# Side-chain replacements in a nanobody against a bacterial cupin

The target was a bacterial cupin type-1 domain-containing protein.

Target sequence: MFLLTGLSVSGQSIKPDASGFITAEPEDMALGEDGVNQVVITGNPSKPGIYVLRVRFGPGRMSRPHFHDQDRFITVVKGTWWVSLGPGSEVFDPDKTVPVKEGSFVKHPAGGHHYDGAKDEAVIVQIMGMGPVKTTRINP

Starting nanobody (numbered sequentially, not by an antibody scheme): EVQLVESGGGLVQAGGSLRLSCAASGSNYRVDQVGWYRQAPGKQRVVVASITSDGSTNYSNSVKGRFTISRDNAKNTVYLQMNSLKPEDTAVYYCWLLDDVFAFYWGQGTQVTVSS

In silico complex, binder last:
């Protein structure tokens, strides 16, 4: 049982100490087992300023084609992240995704069409960007 | 964007039942996953139950066998049926929704109070 799972589920940033420092250990960022879960480590993606998220994609969970109106910077923290190639990212096809291994860096530029997620195994990514960020779904 | 409105909270005696509802509204979204979490006074928020778009459900151990999550896609509504309520279930219950581009949305919460 993790005392900190409730803090992360609310979308609330992890609380800094009295001097404004944040230390977030894995136990502070419990991301659950199934589905897609996220923790806001710092900032708020709906507000001006830098935000940092951690996201766990459970097995088989992939986002559908979309884009953001701001750059997003992604580190693959654990596992393999499957990402769409630039051309053709308007049509969802998991078989056309390519693997991005643990430790890799990915930039999703503002306006760049993409979809991504997990296949057989879960993946954890960390996302940083400048808020506010708006996500737009590309046609069903 | 999506707006979520919870209802159905209230005061109930131990052993009783309540049904929470979470109505989703908005445009240009498709639901991937919806669920409930709760936060008791002085405690952290914890996940209670979730249901994916393919109908798979998950429950925390503290509520298995007593709570049932379900959804009505025609009404864009998610329900949490809470049976055999205990004082430990007293909390603010929050609905959450993940769309298919993995944007998260949260409701304002509804209070559930279970008297001994």
């Amino acid at each position: 049982m993790f005392l900190l799972t409730g803090l992360s589920v609310s979308g609330q940033s992890i609380k800094p100490d009295a001097s404004g420092f944040i230390t977030a250990e894995p136990e502070d960022m419990a991301l659950g087992e199934d589905g897609v879960n996220q923790v806001v480590i710092t900032g708020n993606p709906s507000k001006p300023g830098i935000y940092v998220l951690r996201v766990r994609f459970g097995p088989g969970r992939m986002s559908r084609p979309h884009f953001h109106d701001q750059d997003r910077f992604i580190t693959v923290v654990k596992g393999t992240w499957w990402v769409s190639l630039g051309p053709g990212s308007e049509v969802f096809d998991p078989d056309k995704t390519v693997p991005v291994k643990e430790g890799s860096f990915v930039k999703h530029p503002a306006g760049g069409h993409h979809y991504d997620g997990a296949k057989d195994e879960a993946v954890i990514v960390q996302i940083m960007g400048m808020g506010p960020v708006k996500t737009t779904r590309i046609n069903p | 964007e999506v707006q979520l409105v919870e209802s159905g909270g209230g005061l109930v005696q131990a052993g009783g039942s309540l049904r929470l509802s979470c109505a989703a509204s908005g445009s240009n979204y498709r639901v991937d996953q919806v669920g409930w979490y709760r936060q008791a006074p002085g405690k952290q928020r914890v996940v209670v139950a979730s249901i994916t778009s393919d109908g798979s459900t998950n429950y925390s151990n503290s509520v298995k066998g007593r709570f049932t999550i379900s959804r009505d896609n025609a009404k864009n509504t998610v329900y949490l049926q809470m049976n055999s309520l205990k004082p430990e279930d007293t909390a603010v219950y929050y609905c959450w929704l993940l769309d298919d581009v993995f944007a998260f949305y949260w409701g304002q919460g509804t209070q559930v109070t279970v008297s001994s």

All structures and effects on binding described here were predicted by computation, not measured.

## Step 1: Q to S at position 33 and D to G at position 54

Replacing Q with S at position 33 in CDR1 and D with G at position 54 in CDR2 left the binder's predicted hold neither tighter nor looser. Binder Q33 had hydrogen-bonded to target R61 and the backbone of target V36, whereas the shorter serine made no stable contact. Position 54 had no stable contact in either form. The pose shifted, and binder N58 left target D34. These losses had no evident net cost, and the starting design remained the incumbent, the best design so far.

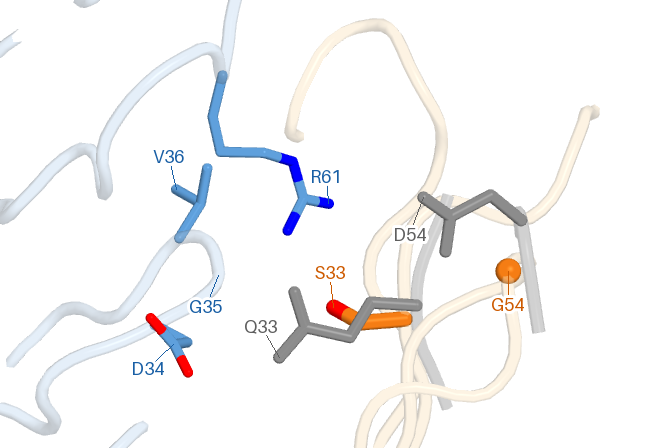
Q to S at position 33 and D to G at position 54 near target D34, G35, V36 and R61, with old side chains in gray, new ones in orange and target residues in blue. Dashes in these pictures mark polar contacts in a single prediction; only those that persist from model to model count as bonds in the text.

## Step 2: N to S at position 28

With N replaced by S at position 28 in CDR1, predicted affinity probably stayed level with the incumbent's. The asparagine had only grazed target R137, so little was lost when the serine made no lasting contact. In a shifted pose, binder Q33 packed against target G35 and binder R45 hydrogen-bonded to the backbone of target S10. The replacement was not kept.

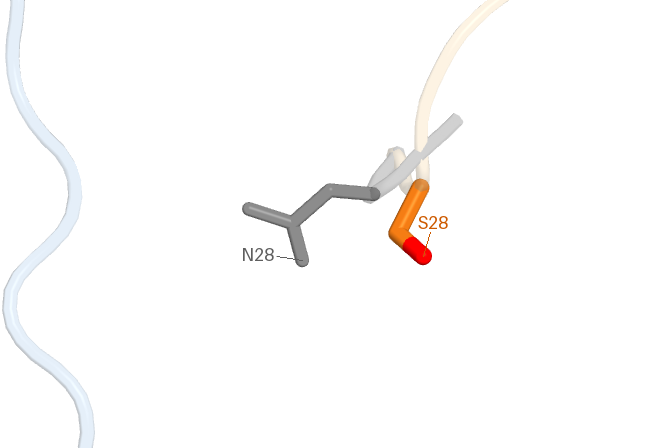
N to S at position 28, with the old binder laid onto the new pose and no target residue close enough to draw.

## Step 3: R to V at position 30 and A to T at position 103

The variant with R to V at position 30 in CDR1 and A to T at position 103 in CDR3 was predicted to be better able to bind. Binder R30 had packed against target R137, bringing like charges together, and valine kept the packing without the charge. Binder T103 brushed target T135, where alanine had made no stable contact. The pose moved, and binder N58 lost target D34. Relief of repulsion may have helped, but neither replacement was tested alone. Both were carried into the new incumbent.

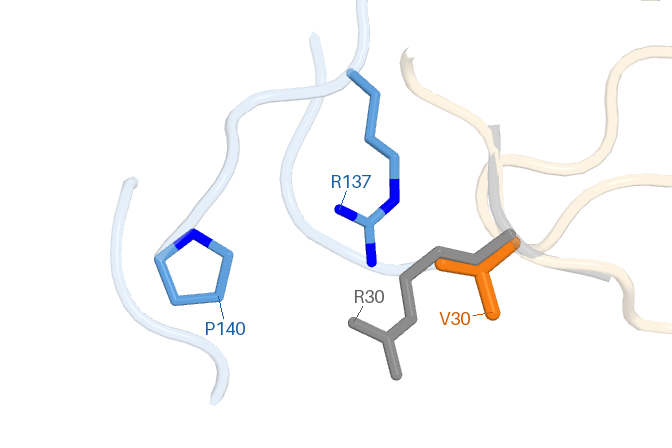
R to V at position 30, with target R137 and P140.

## Step 4: N to D at position 28 and V to R at position 30

For N to D at position 28 with V to R at position 30, the prediction showed no real departure from the incumbent. Binder D28 kept the asparagine's hydrogen bond to target N139, and binder R30 again set its positive charge beside target R137. Either the nearby aspartate offset the repulsion, or the repulsion had never been costly. Neither replacement was retained.

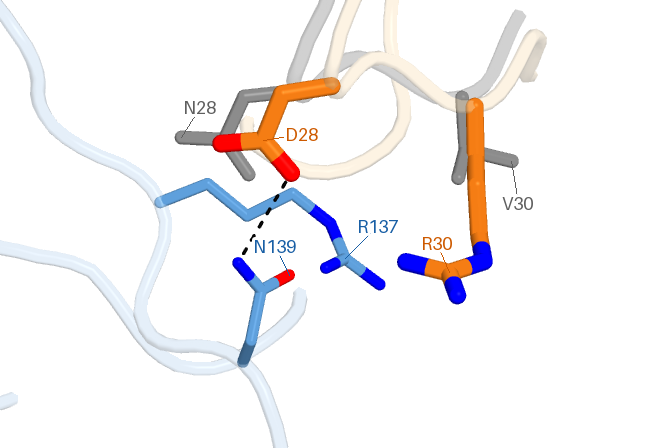
V to R at position 30 and N to D at position 28, with target R137 and N139.

## Step 5: D to E at position 100

D to E at position 100 in CDR3 was expected to leave binding as it was. Like the aspartate, the glutamate packed against target R64, shared a backbone-to-backbone hydrogen bond with it and formed a salt bridge with target R137. R137 also gained a backbone hydrogen bond with binder N28 and a salt bridge with binder D99. The site appeared to accept either length of acid, and the incumbent kept D100.

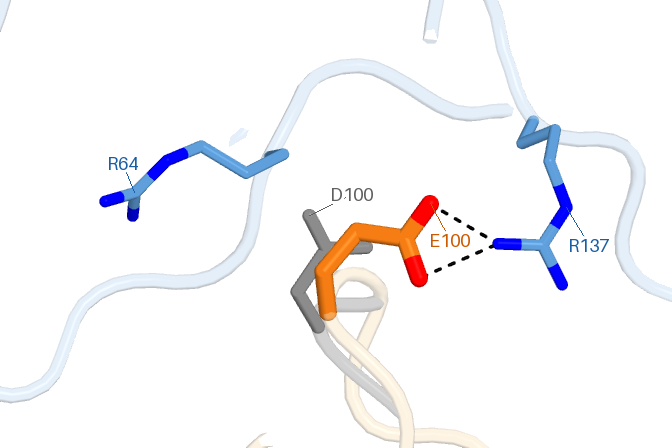
D to E at position 100, with target R64 and R137.

## Step 6: V to W at position 101

Taken on its own, V to W at position 101 in CDR3 appeared to disfavor binding strongly in the prediction. The valine had nestled among target R64, H66, T135 and R137, but the tryptophan variant could not be placed on the target with confidence. The large indole ring was probably too bulky for a space that suited a small branched side chain. V101 was kept.

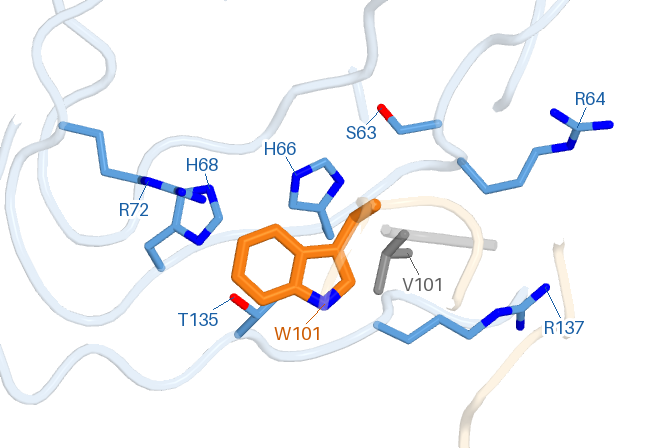
V to W at position 101, laid onto the earlier design's pose, with target S63, R64, H66, H68, R72, T135 and R137.

## Step 7: D to T at position 32

Replacing D with T at position 32 in CDR1 tightened the binder's predicted hold. The aspartate had formed a salt bridge with target R61, while the threonine had no stable target contact. As the pose shifted, however, binder D54 took over the bridge to R61. Binder Q33 also packed against target G35, and binder framework residue Y37 against target G11. The benefit therefore seemed to come from repositioning the binder, and this variant became the incumbent.

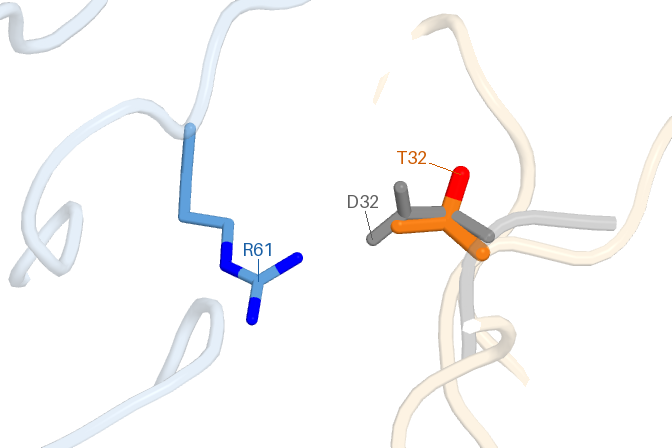
D to T at position 32, with target R61.

## Step 8: V to R at position 30 and F to L at position 102

With V to R at position 30 and F to L at position 102 in CDR3, predicted affinity fell far below the incumbent's. Binder V30 had only skimmed target R137, and the arginine lay just as lightly against R137 and P140. Binder F102 had packed against target V36, F57, M62 and S63, and the smaller leucine kept these contacts except for M62. Binder D99 gained a salt bridge with target R137. These modest changes did not explain so large a decline. The variant was discarded.

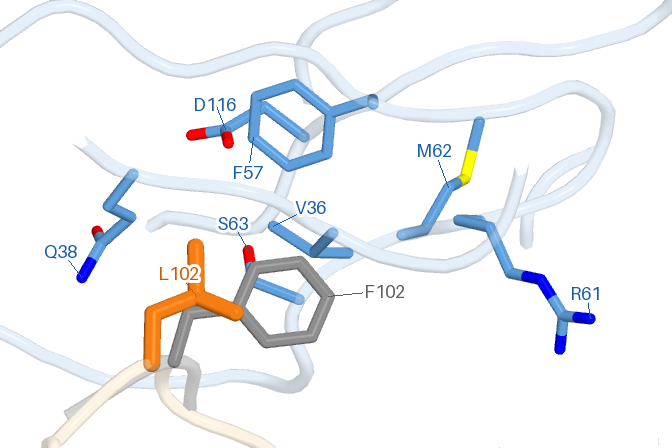
F to L at position 102, with target V36, Q38, F57, R61, M62, S63 and D116.

## Step 9: L to R at position 98, D to E at 100, F to L at 102 and F to E at 104

The CDR3 variant combining L to R at position 98, D to E at 100, F to L at 102 and F to E at 104 was predicted to be much less able to bind. No reliable pose emerged. In the incumbent, binder L98 had packed against target V36 and binder F104 against target Q38, alongside the contacts of D100 and F102. Putting charges in place of these nonpolar side chains was a plausible cause, especially as E100 had been tolerated in step 5, but no single replacement could be blamed. The incumbent stood.

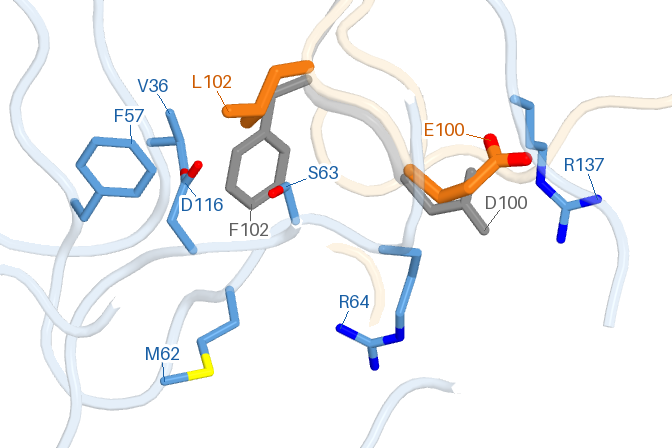
D to E at position 100 and F to L at position 102, laid onto the earlier design's pose, with target V36, F57, M62, S63, R64, D116 and R137.

## Step 10: F to L at position 102

For F to L at position 102 alone, the prediction was a decline from the incumbent. The leucine again reached target V36, F57 and S63 but not M62. The pose shifted, separating binder Q33 from target G35 and binder Y37 and W106 from target G11. In this background, the aromatic ring may have helped hold the binder in an orientation that supported those outlying contacts. The incumbent kept F102.

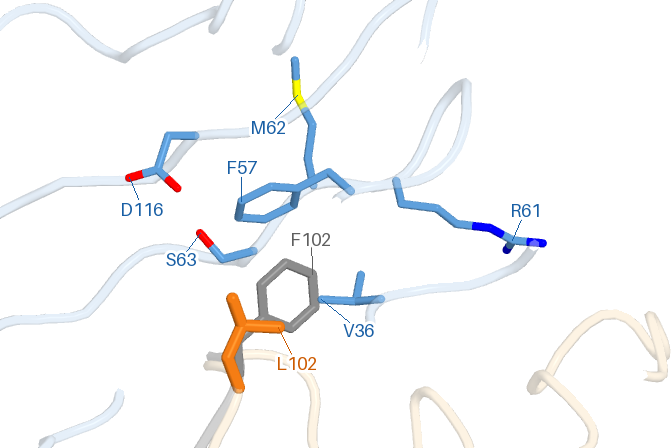
F to L at position 102, with target V36, F57, R61, M62, S63 and D116.

## Step 11: D to S at position 54

D to S at position 54 was expected to weaken binding. The short, neutral serine could not replace the aspartate's salt bridge with target R61, and in the altered pose binder Y37 lost target G11. Removing this acid had shown no net cost in step 1, when binder D32 was available to pair with R61. Its importance therefore seemed to have grown once it inherited that role. D54 was kept.

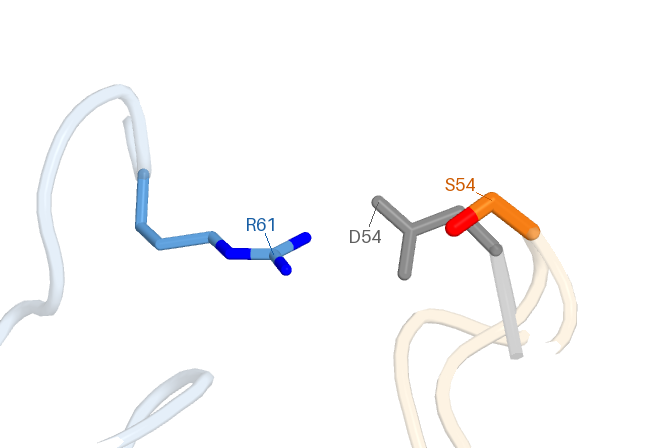
D to S at position 54, with target R61.

## Step 12: D to W at position 100 and F to Y at position 102

Together, D to W at position 100 and F to Y at position 102 appeared to disfavor binding severely, and the prediction gave no trustworthy pose. Tryptophan removed the charge that had paired with target R137 and added bulk beside target R64. Tyrosine added a hydroxyl to the ring that had rested against target V36 and F57. Crowding at either site could have been responsible. Both replacements were dropped.

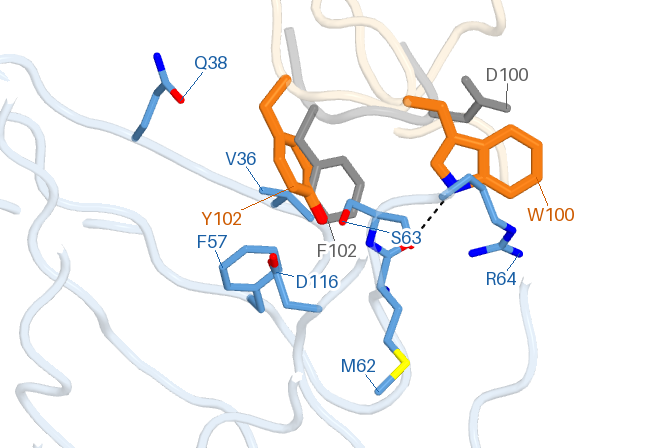
F to Y at position 102 and D to W at position 100, with target V36, Q38, F57, M62, S63, R64 and D116.

## Step 13: N to I at position 28, D to P at 100, T to Y at 103 and F to L at 104

Combining N to I at position 28, D to P at 100, T to Y at 103 and F to L at 104 greatly loosened the predicted hold. The variant's position on the target was uncertain. Binder N28 and T103 had lain only lightly against target N139 and T135, respectively, and binder F104 had packed against target Q38. Proline restricts the backbone and lacks an amide hydrogen, so it may have disrupted the backbone pairing of binder position 100 with target R64. Its effect could not be separated from the others, and the incumbent was unchanged.

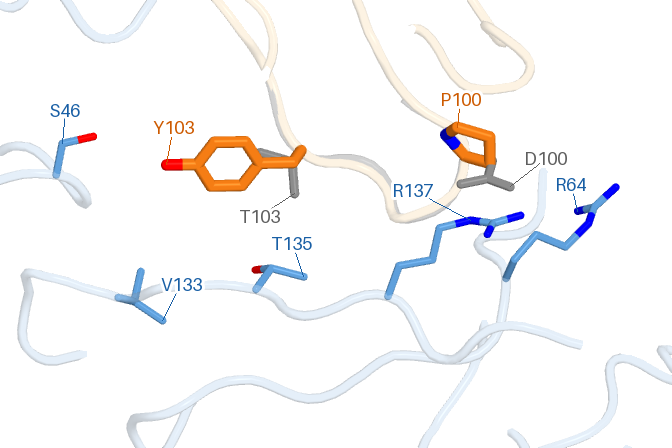
D to P at position 100 and T to Y at position 103, laid onto the earlier design's pose, with target S46, R64, V133, T135 and R137.

## Step 14: V to R at position 30, V to M at 34, W to V at 96 and F to L at 102

With V to R at position 30, V to M at 34, W to V at 96 and F to L at 102, predicted affinity rose far above the incumbent's. Binder R30 packed against target R137 despite the like charge and hydrogen-bonded to target N139. Binder L102 contacted target V36, F57 and S63, again without M62. The pose shifted so that binder Q33 and Y37 both hydrogen-bonded to target N37, against which Y37 also packed. Binder Q33 left target G35, and binder Y37 and W106 left target G11.

Neither binder position 34 in CDR1 nor 96 at the base of CDR3 had a stable target contact, before or after. Yet their replacements alone distinguished this variant from the one that fared so poorly in step 8. One or both probably acted indirectly, perhaps by changing how the loops sat on the nanobody's body. All four replacements entered the new incumbent.

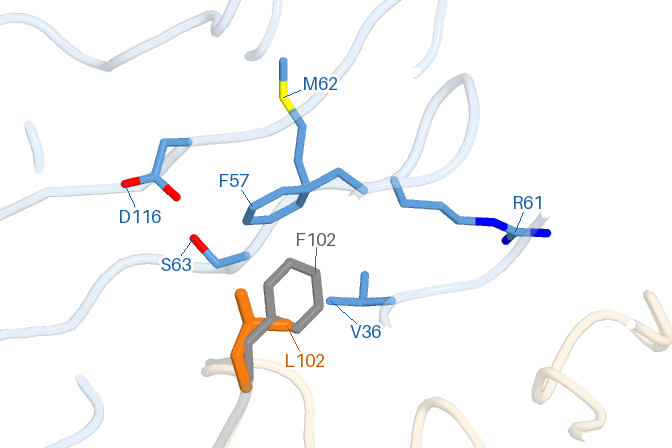
F to L at position 102, with target V36, F57, R61, M62, S63 and D116.

## Step 15: D to Q at position 100

The variant with D to Q at position 100 was predicted to be about as able to bind as the incumbent. Glutamine lost the salt bridge with target R137 but kept the packing and backbone hydrogen bond with target R64. R137 gained a salt bridge with binder E1 and a backbone hydrogen bond with binder N28. Binder R30 moved its charge away from R137 and bonded to the backbone of target P140, while binder Q44 and V101 lost packing against target V39 and T135, respectively. The charge at position 100 thus seemed dispensable when other acids could serve R137. The replacement was not adopted.

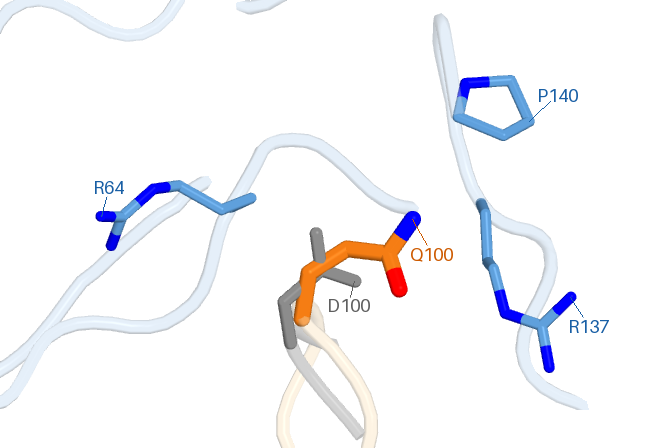
D to Q at position 100, with target R64, R137 and P140.

## Step 16: T to N at position 52, N to I at 58, L to F at 98 and L to R at 102

For T to N at position 52, N to I at 58, L to F at 98 and L to R at 102, the prediction was a steep decline, with no dependable pose. In CDR2, binder T52 had packed against target R61. Binder N58 had packed against target G32 and E33 and hydrogen-bonded to the E33 backbone, which an isoleucine side chain cannot do. In CDR3, phenylalanine added bulk beside target V36, and arginine brought a charge to the nonpolar surface of target V36 and F57. Any of these could have contributed, and none was kept.

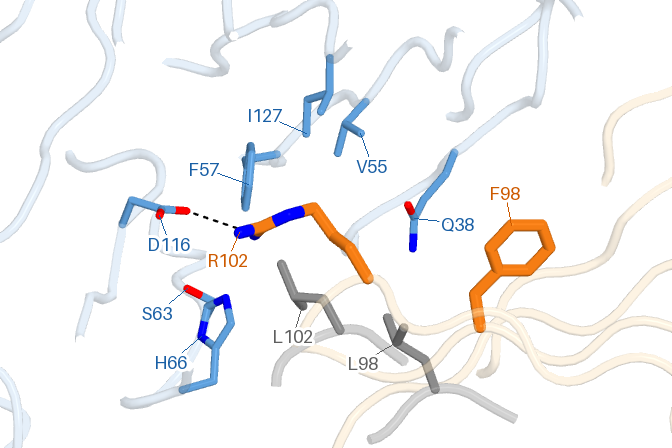
L to R at position 102 and L to F at position 98, with target Q38, V55, F57, S63, H66, D116 and I127.

## The best design and what the predictions favored

The best design came from step 14. It had a confidently modelled interface and was predicted to bind far better than the start, from which it differed by T32, M34, V96, L102 and T103.

Final sequence: EVQLVESGGGLVQAGGSLRLSCAASGSNYRVTQMGWYRQAPGKQRVVVASITSDGSTNYSNSVKGRFTISRDNAKNTVYLQMNSLKPEDTAVYYCVLLDDVLTFYWGQGTQVTVSS

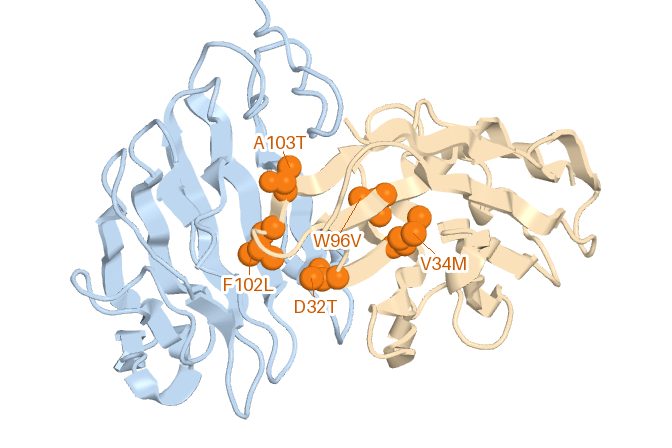
The whole final complex, with the target in pale blue, the binder in pale orange and side chains that differ from the start as orange spheres.

CDR3 formed the core of the interface. The predictions favored nonpolar side chains at binder positions 98, 102 and 104, facing target V36, F57 and Q38, and a compact one at 101, beside target R64 and H66. Phenylalanine outperformed leucine at 102 in an earlier background, while leucine served well alongside M34 and V96. Position 100 accepted D, E or Q, each preserving the backbone pairing with target R64.

Around this core, the predictions favored an acid for target R61, supplied by binder D54 once position 32 was threonine. Binder D99 and D100 paired with target R137. The best pose also used hydrogen bonds from binder Q33 and Y37 to target N37, and from binder S56 and N58 to target D34 and E33. Binder framework residues Q39, Q44, R45 and W106 engaged target G11 to I14, although these binder positions were never varied.

The predictions argued against tryptophan at binder position 101 and against removing the acid that paired with target R61 unless another could take over. Less certainly, because they arose only in combinations, they also argued against tryptophan or proline at 100, tyrosine at 102, and charged side chains at 98, 102 or 104.